# Mutations in a minibinder against phenolic acid decarboxylase

The target is phenolic acid decarboxylase from Exobasidiomycetes, and the sequence used may represent one domain of the protein. The binding site consists mainly of helices and loops, with hydrophobic side chains set among polar and charged ones.

Target sequence: MSLDAIINKHVVYVYDNDWKYEAWYKSANRIVYKIHSGPMGGRSNYQECSMRAIREDIFMISWIEETGTVVTTVVDLTQKRIHSYINFSKNHWQQPNIAHGHYLKDAWRELAKVDSSKGETLTTDRKIVSESADIVEIFDGPGDLEDIDPNAPTL

Starting binder sequence: MTARERRIEMLRPRVDALYARFAAADPDDEQARIKAAILEVIAKQDLSKFTRQELNDLQRDLNWMENQ

This is the structural model for those sequences.
């Protein structure tokens, strides 16, 4: 099964808890996204990601963020739904208001290195959000999302 | 001095002051620790290389932190 149906797609989706997100699947290993509402509202980001076709028009897309947050999504283009497992790091969940912009990536990477060196990597200290969303817009290309240099560091 | 340069000159001392404030907080205050760690890295960054959007984001974040 190929990734042709998802590559270069741009989706705007609203979780059942009213959190509004948008994402551009720039390539098989790059996602660019922006969060419009919810506790993480104001955050824009880009990540190296992995993509796997589950079946025609259904994809699993996963990534880790500079904040230590881990995300797995199932994007169902036939039903226009996204099913997400969001594993927020403790630091990200405690301070979402300073995890908005690309200028913060280096700072978050450094914070993660410091915490790891102190043995503060306990996996159970996480906030788990498992939610589904409706895709309310879908089109090709970046839209108003930033076309990030493909060599820009993600972690 | 341009308006952009003046903006950057005004942001630098705010970063430094917030870092000093949160670095002096109770060691058990995890939110202050996170803010201090992030500000320490920002204090070393060359703000002249920030885009206009990045400077806007920084200013918004500093405003928010100053009101904590």

The 68-residue binder faces the target with its second and third helices. Helix 2 lies against target Q95, I98, A107 and L111, among others, while helix 3 meets target N97, I98, H100 and Y103. All structures and binding effects are computed, and none has been measured experimentally. Each variant is made from and compared with the template, the best design up to that point.

1. E54Y, in helix 3, is predicted to weaken binding. E54 rests against target Y103, whereas the tyrosine variant cannot be placed reliably on the target. A bulky ring may fit poorly here, but there are no dependable new contacts to test that idea.

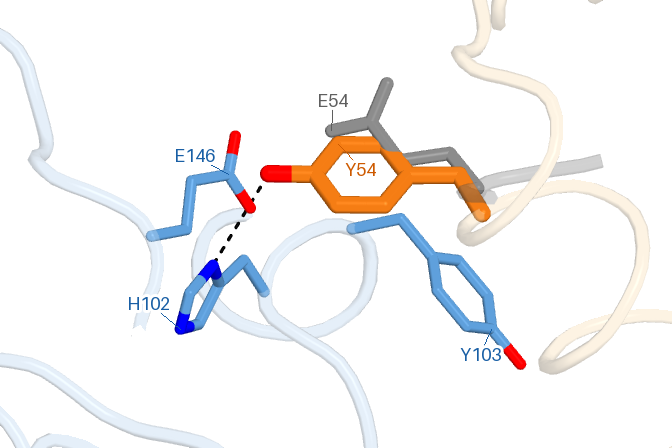
E54Y is shown with target H102, Y103 and E146, with the old side chain in gray, the new one in orange and target residues in blue. Each close-up shows one of several predicted models, with close polar atoms joined by dashes; the text follows the consensus of the predictions, so the two can differ.

2. L58P, also in helix 3, is predicted to weaken binding greatly. L58 contacts target Y103, and the proline variant has no reliable binding arrangement. Proline lacks the backbone amide hydrogen used in helical hydrogen bonding, so it probably distorts this helix.

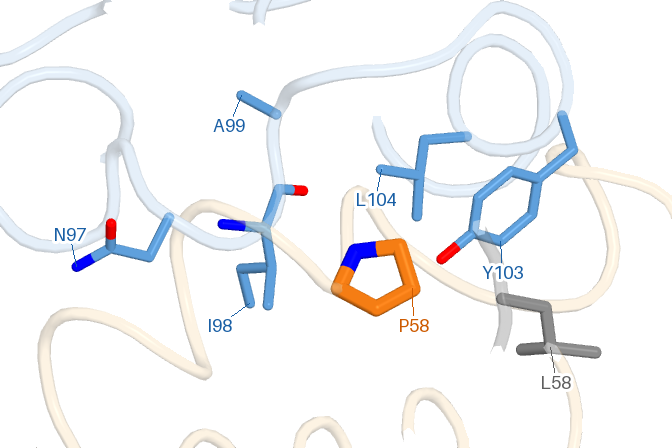
L58P is overlaid on the template's pose, near target N97, I98, A99, Y103 and L104.

3. A37I, in helix 2, is predicted to strengthen binding greatly. Alanine only grazes target L111, while isoleucine packs against both L111 and V114. Binder R60 also gains packing with target H100. The larger hydrophobic side chain appears to fill space that alanine leaves open, and this variant becomes the template.

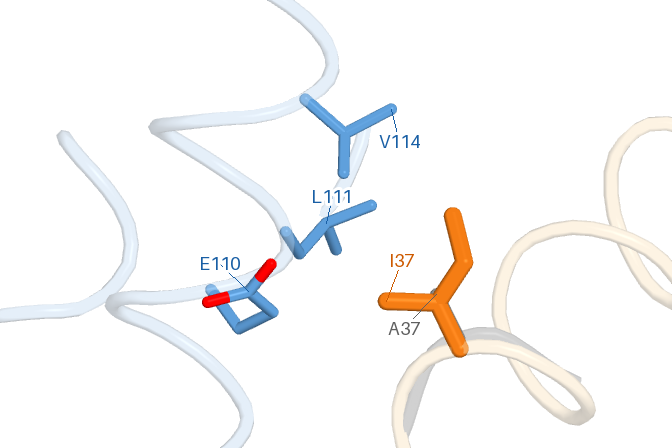
A37I is shown with target E110, L111 and V114.

4. With I34V in helix 2, binding is predicted to strengthen. Isoleucine contacts target N91, Q95 and L111, and valine keeps the latter two. Binder K35 gains a hydrogen bond to target Q95, while binder Q31 loses one to the backbone of target Q94. The smaller branched side chain may let the helix settle more comfortably. The template is now I34V/A37I.

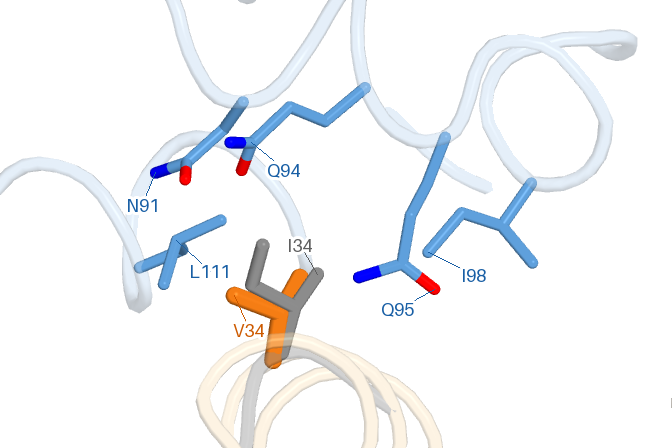
I34V is shown with target N91, Q94, Q95, I98 and L111.

5. F50L, in the loop before helix 3, leaves predicted binding essentially unchanged. Both side chains lie against target Y103, which suggests that this contact does not require an aromatic ring. The template keeps F50.

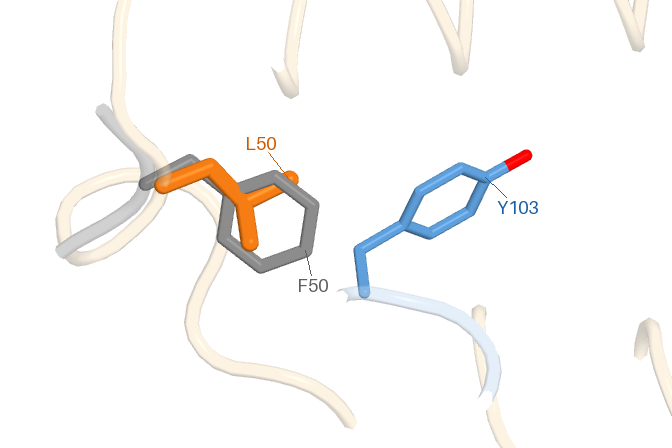
F50L is shown beside target Y103.

6. R60K, in helix 3, is predicted to weaken binding. Arginine both packs against target H100 and hydrogen-bonds to it, whereas lysine only brushes target G42 and H100. New packing between binder D61 and target H100 does not compensate. Because the charge is retained, the reach and flat guanidinium group of arginine probably matter.

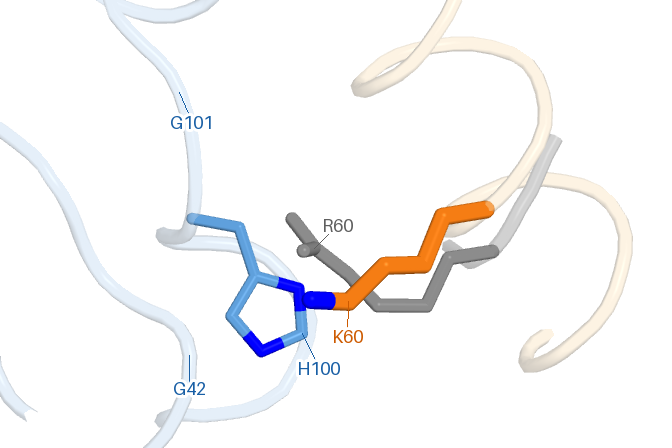
R60K is shown with target G42, H100 and G101.

7. L58E is predicted to weaken binding sharply. Leucine's packing against target Y103 gives way to hydrogen bonds, one involving backbone. Among other shifts, binder I42 loses its packing with target Y103, and binder Q45 loses its hydrogen bond to that residue's backbone. The cost of a charge in a hydrophobic cluster probably outweighs the gains, which include a salt bridge from binder E30 to target K90.

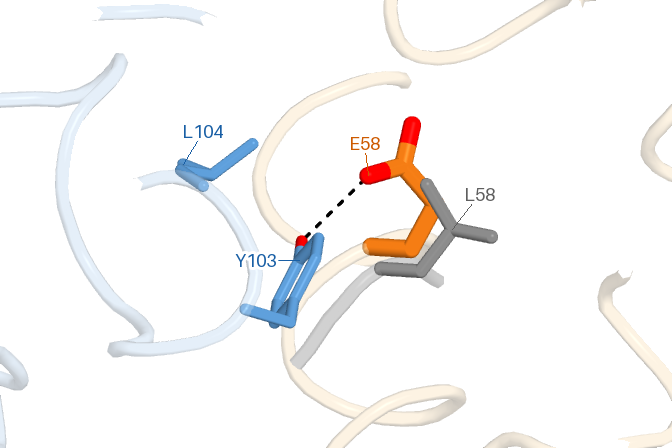
L58E is shown with target Y103 and L104.

8. For E30I, in helix 2, binding is predicted to weaken substantially. Glutamate has only marginal contact with target Q95, as does isoleucine with target Q95 and E120. The salt bridge between binder R33 and target D115 disappears. Removing the negative charge may disturb local electrostatics, but the contacts do not clearly explain so large an effect.

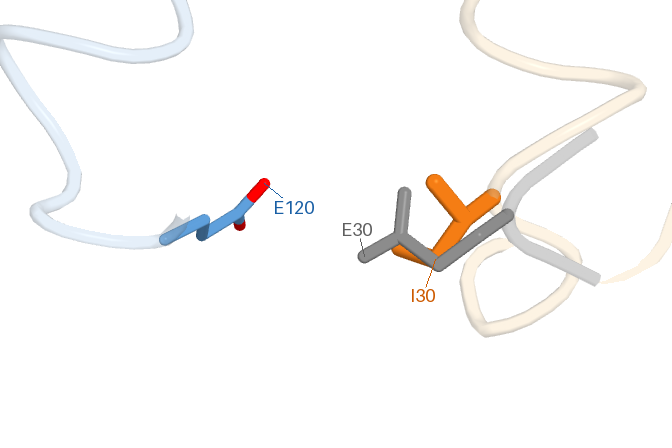
E30I is shown with target E120.

9. R33L, in helix 2, makes little difference to predicted binding. Arginine forms a salt bridge with target D115 but also sits near the positive charge of target K118, which leucine merely skims. Elsewhere, binder E30 gains a salt bridge with target K90, and binder V34 loses contact with target Q95. These gains and losses may cancel, and R33 stays in the template.

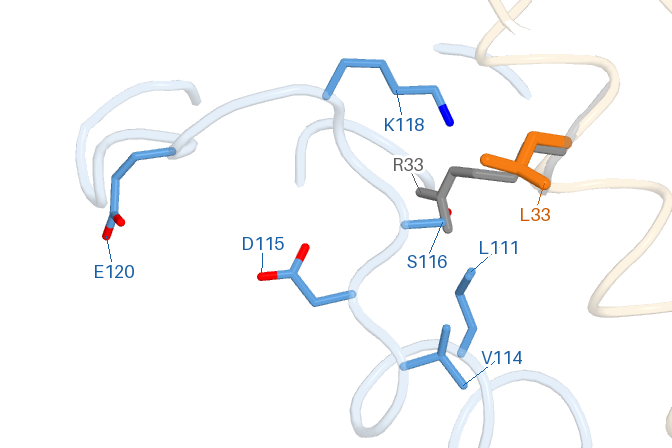
R33L is shown with target L111, V114, D115, S116, K118 and E120.

10. K35F, in helix 2, is predicted to strengthen binding. Lysine contacts and hydrogen-bonds to target Q95, while phenylalanine packs against target I98 instead. Binder I37 gains contact with target E110, although hydrogen bonds from binder Q31 to target Q95 and from binder D61 to target H100 are lost. Better burial of the hydrophobic I98 plausibly outweighs these polar losses. The template becomes I34V/K35F/A37I.

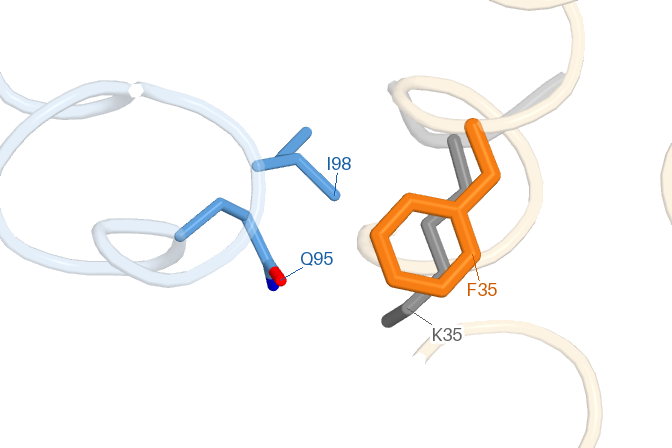
K35F is shown with target Q95 and I98.

11. I42A, in helix 2, is predicted to weaken binding greatly. Isoleucine packs against target Y103, but alanine makes no lasting target contact, and binder W64 also loses contact with target I98. The short side chain probably leaves a gap beside the tyrosine.

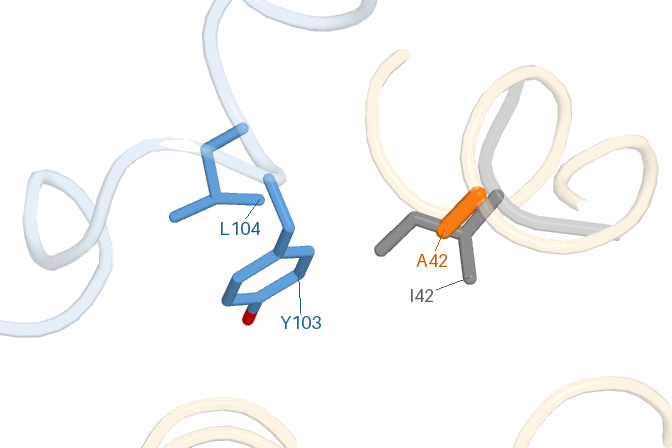
I42A is shown with target Y103 and L104.

12. Binding is predicted to weaken with W64N in helix 3. Tryptophan spans target N97 and I98, whereas asparagine reaches only N97. A small polar side chain likely covers this surface less well than the broad indole ring.

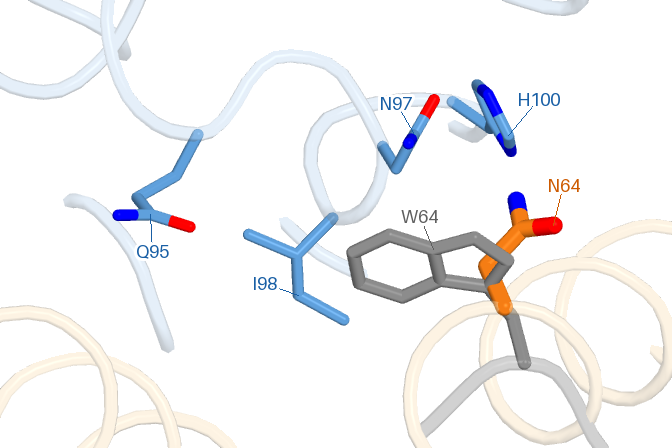
W64N is shown with target Q95, N97, I98 and H100.

13. E54L is predicted to weaken binding severely. Glutamate lies against target Y103, and the leucine variant, like E54Y, yields no trustworthy placement. Together they suggest that the charge or polarity of glutamate matters here, although its packing contact does not reveal why.

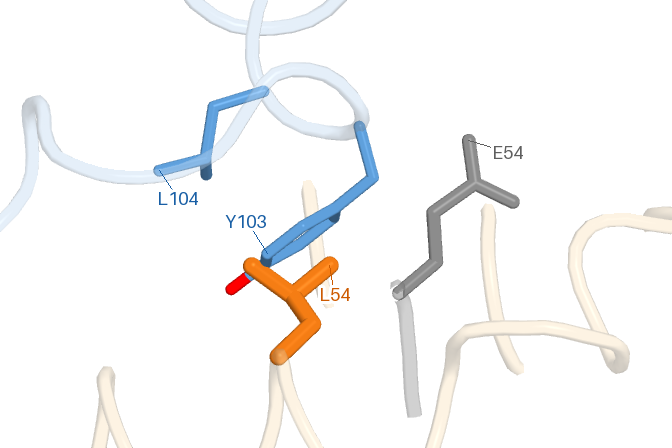
E54L is overlaid on the template's pose, near target Y103 and L104.

14. R33V is predicted to weaken binding. Like leucine, valine gives up the salt bridge with target D115 and makes only glancing contact with target K118, so that loss alone cannot explain the result. Valine's lower helix propensity may contribute, as may the absence of the bridge between binder E30 and target K90 that accompanies R33L.

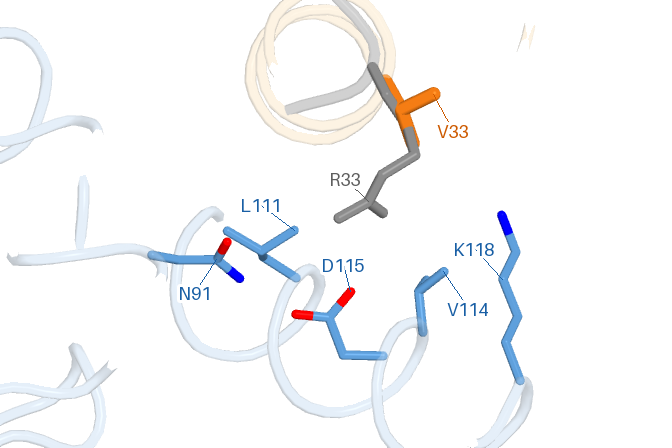
R33V is shown with target N91, L111, V114, D115 and K118.

15. With I42F, binding is predicted to weaken greatly. Phenylalanine keeps isoleucine's contact with target Y103 and adds target L104, and binder D61 regains its hydrogen bond to target H100. However, binder Q45 loses its bond to the target Y103 backbone, and binder W64 loses contact with target I98. The ring may be too bulky to fit without displacing its neighbors.

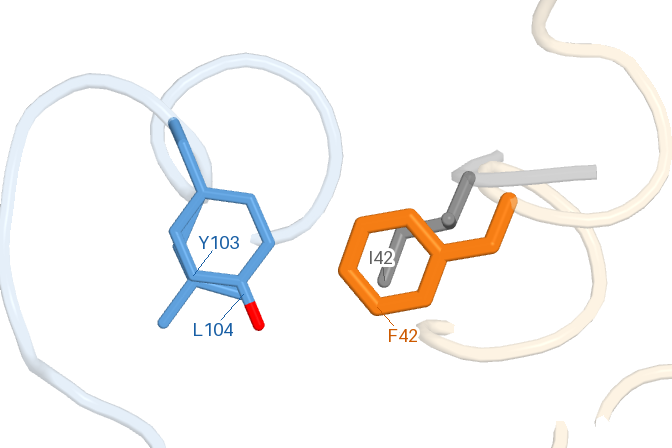
I42F is shown with target Y103 and L104.

16. I42Y is predicted to weaken binding sharply. Where isoleucine sits against target Y103, tyrosine gives no dependable model of the complex. Taken with alanine and phenylalanine, this points to a narrow tolerance of size and shape at binder position 42.

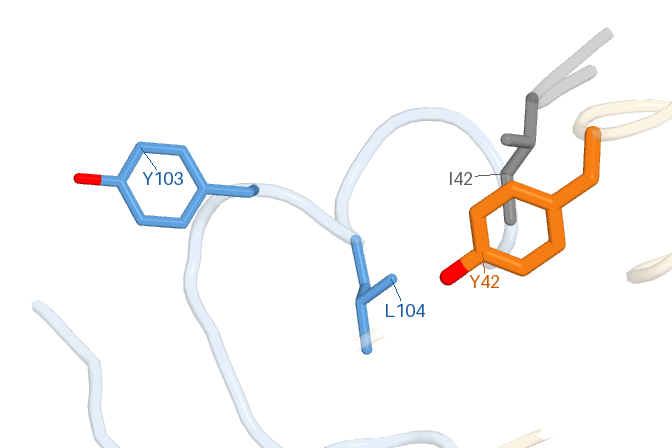
I42Y is shown with target Y103 and L104.

17. F35W is predicted to weaken binding. Tryptophan hydrogen-bonds to target Q95 instead of packing against target I98, and binder W64 also loses its I98 contact. As with lysine at this position, a bond to Q95 appears less useful than phenylalanine's hydrophobic contact.

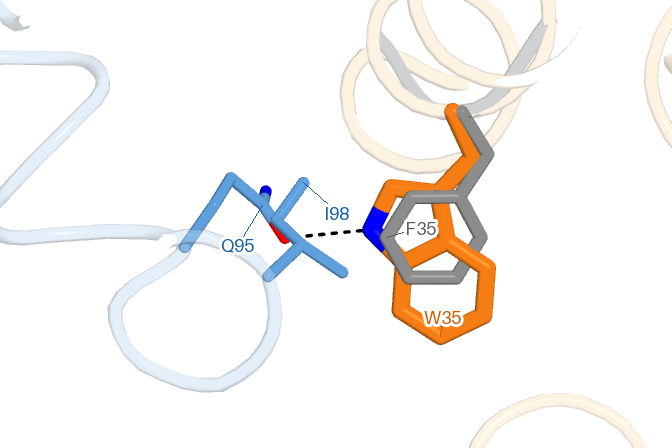
F35W is shown with target Q95 and I98.

18. E30D leaves predicted binding about the same. Glutamate has no persistent target contact in this template, while aspartate forms a salt bridge with target K90. Binder W64 loses contact with target I98, possibly offsetting the gain. The contrast with E30I suggests that an acidic residue suits this position. The template keeps E30.

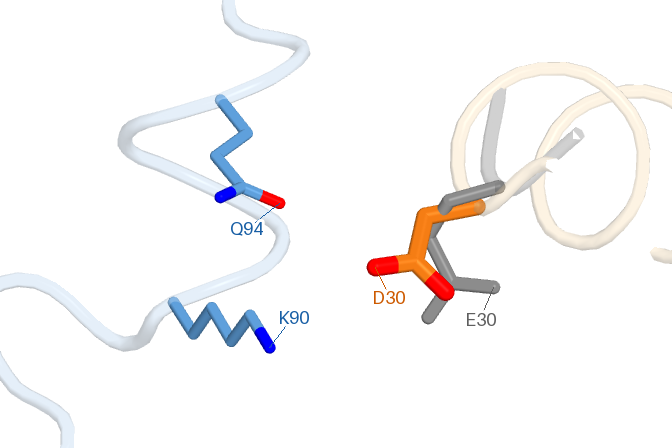
E30D is shown with target K90 and Q94.

The best design overall is I34V/K35F/A37I, which is predicted to bind much more strongly than the starting design. Its interface is modelled with confidence, and all three mutations lie in helix 2.

Final binder sequence: MTARERRIEMLRPRVDALYARFAAADPDDEQARVFAIILEVIAKQDLSKFTRQELNDLQRDLNWMENQ

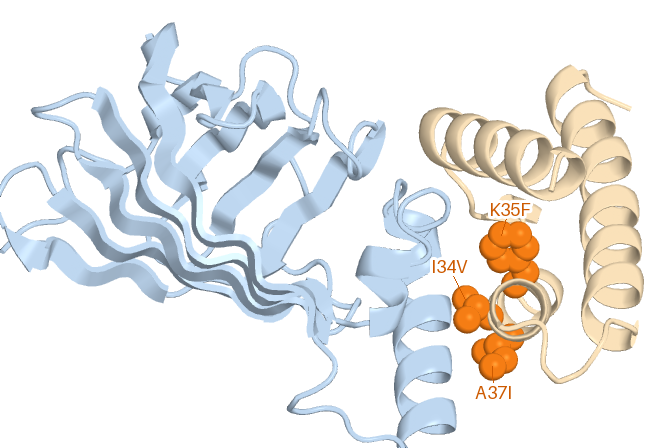
The final complex is shown with the target in pale blue, the binder in pale orange and side chains that differ from the start as orange spheres.

Against this target, the predictions favor a hydrophobic face on binder helix 2 with closely matched side-chain sizes: valine at 34 against target L111, phenylalanine at 35 against target I98, and isoleucine at 37 across target E110, L111 and V114. Binder I38 and V41 extend this face, and M65 contacts target I98 from helix 3, though none of these three is varied. Around target Y103, the predictions favor isoleucine at binder position 42, leucine at 58, glutamate at 54 and either phenylalanine or leucine at 50, with binder Q45 and D61 supplying hydrogen bonds. They also favor binder R60 beside target H100, binder W64 over target N97 and I98, and an acidic residue at binder position 30. Position 33 accepts arginine or leucine more readily than valine.

The predictions argue against proline or glutamate at binder position 58, very small or aromatic side chains at 42, tryptophan at 35, and hydrophobic replacements at 30 and 54. An added hydrogen bond or salt bridge does not by itself improve predicted binding, particularly when it comes at the expense of packing around target I98 or Y103.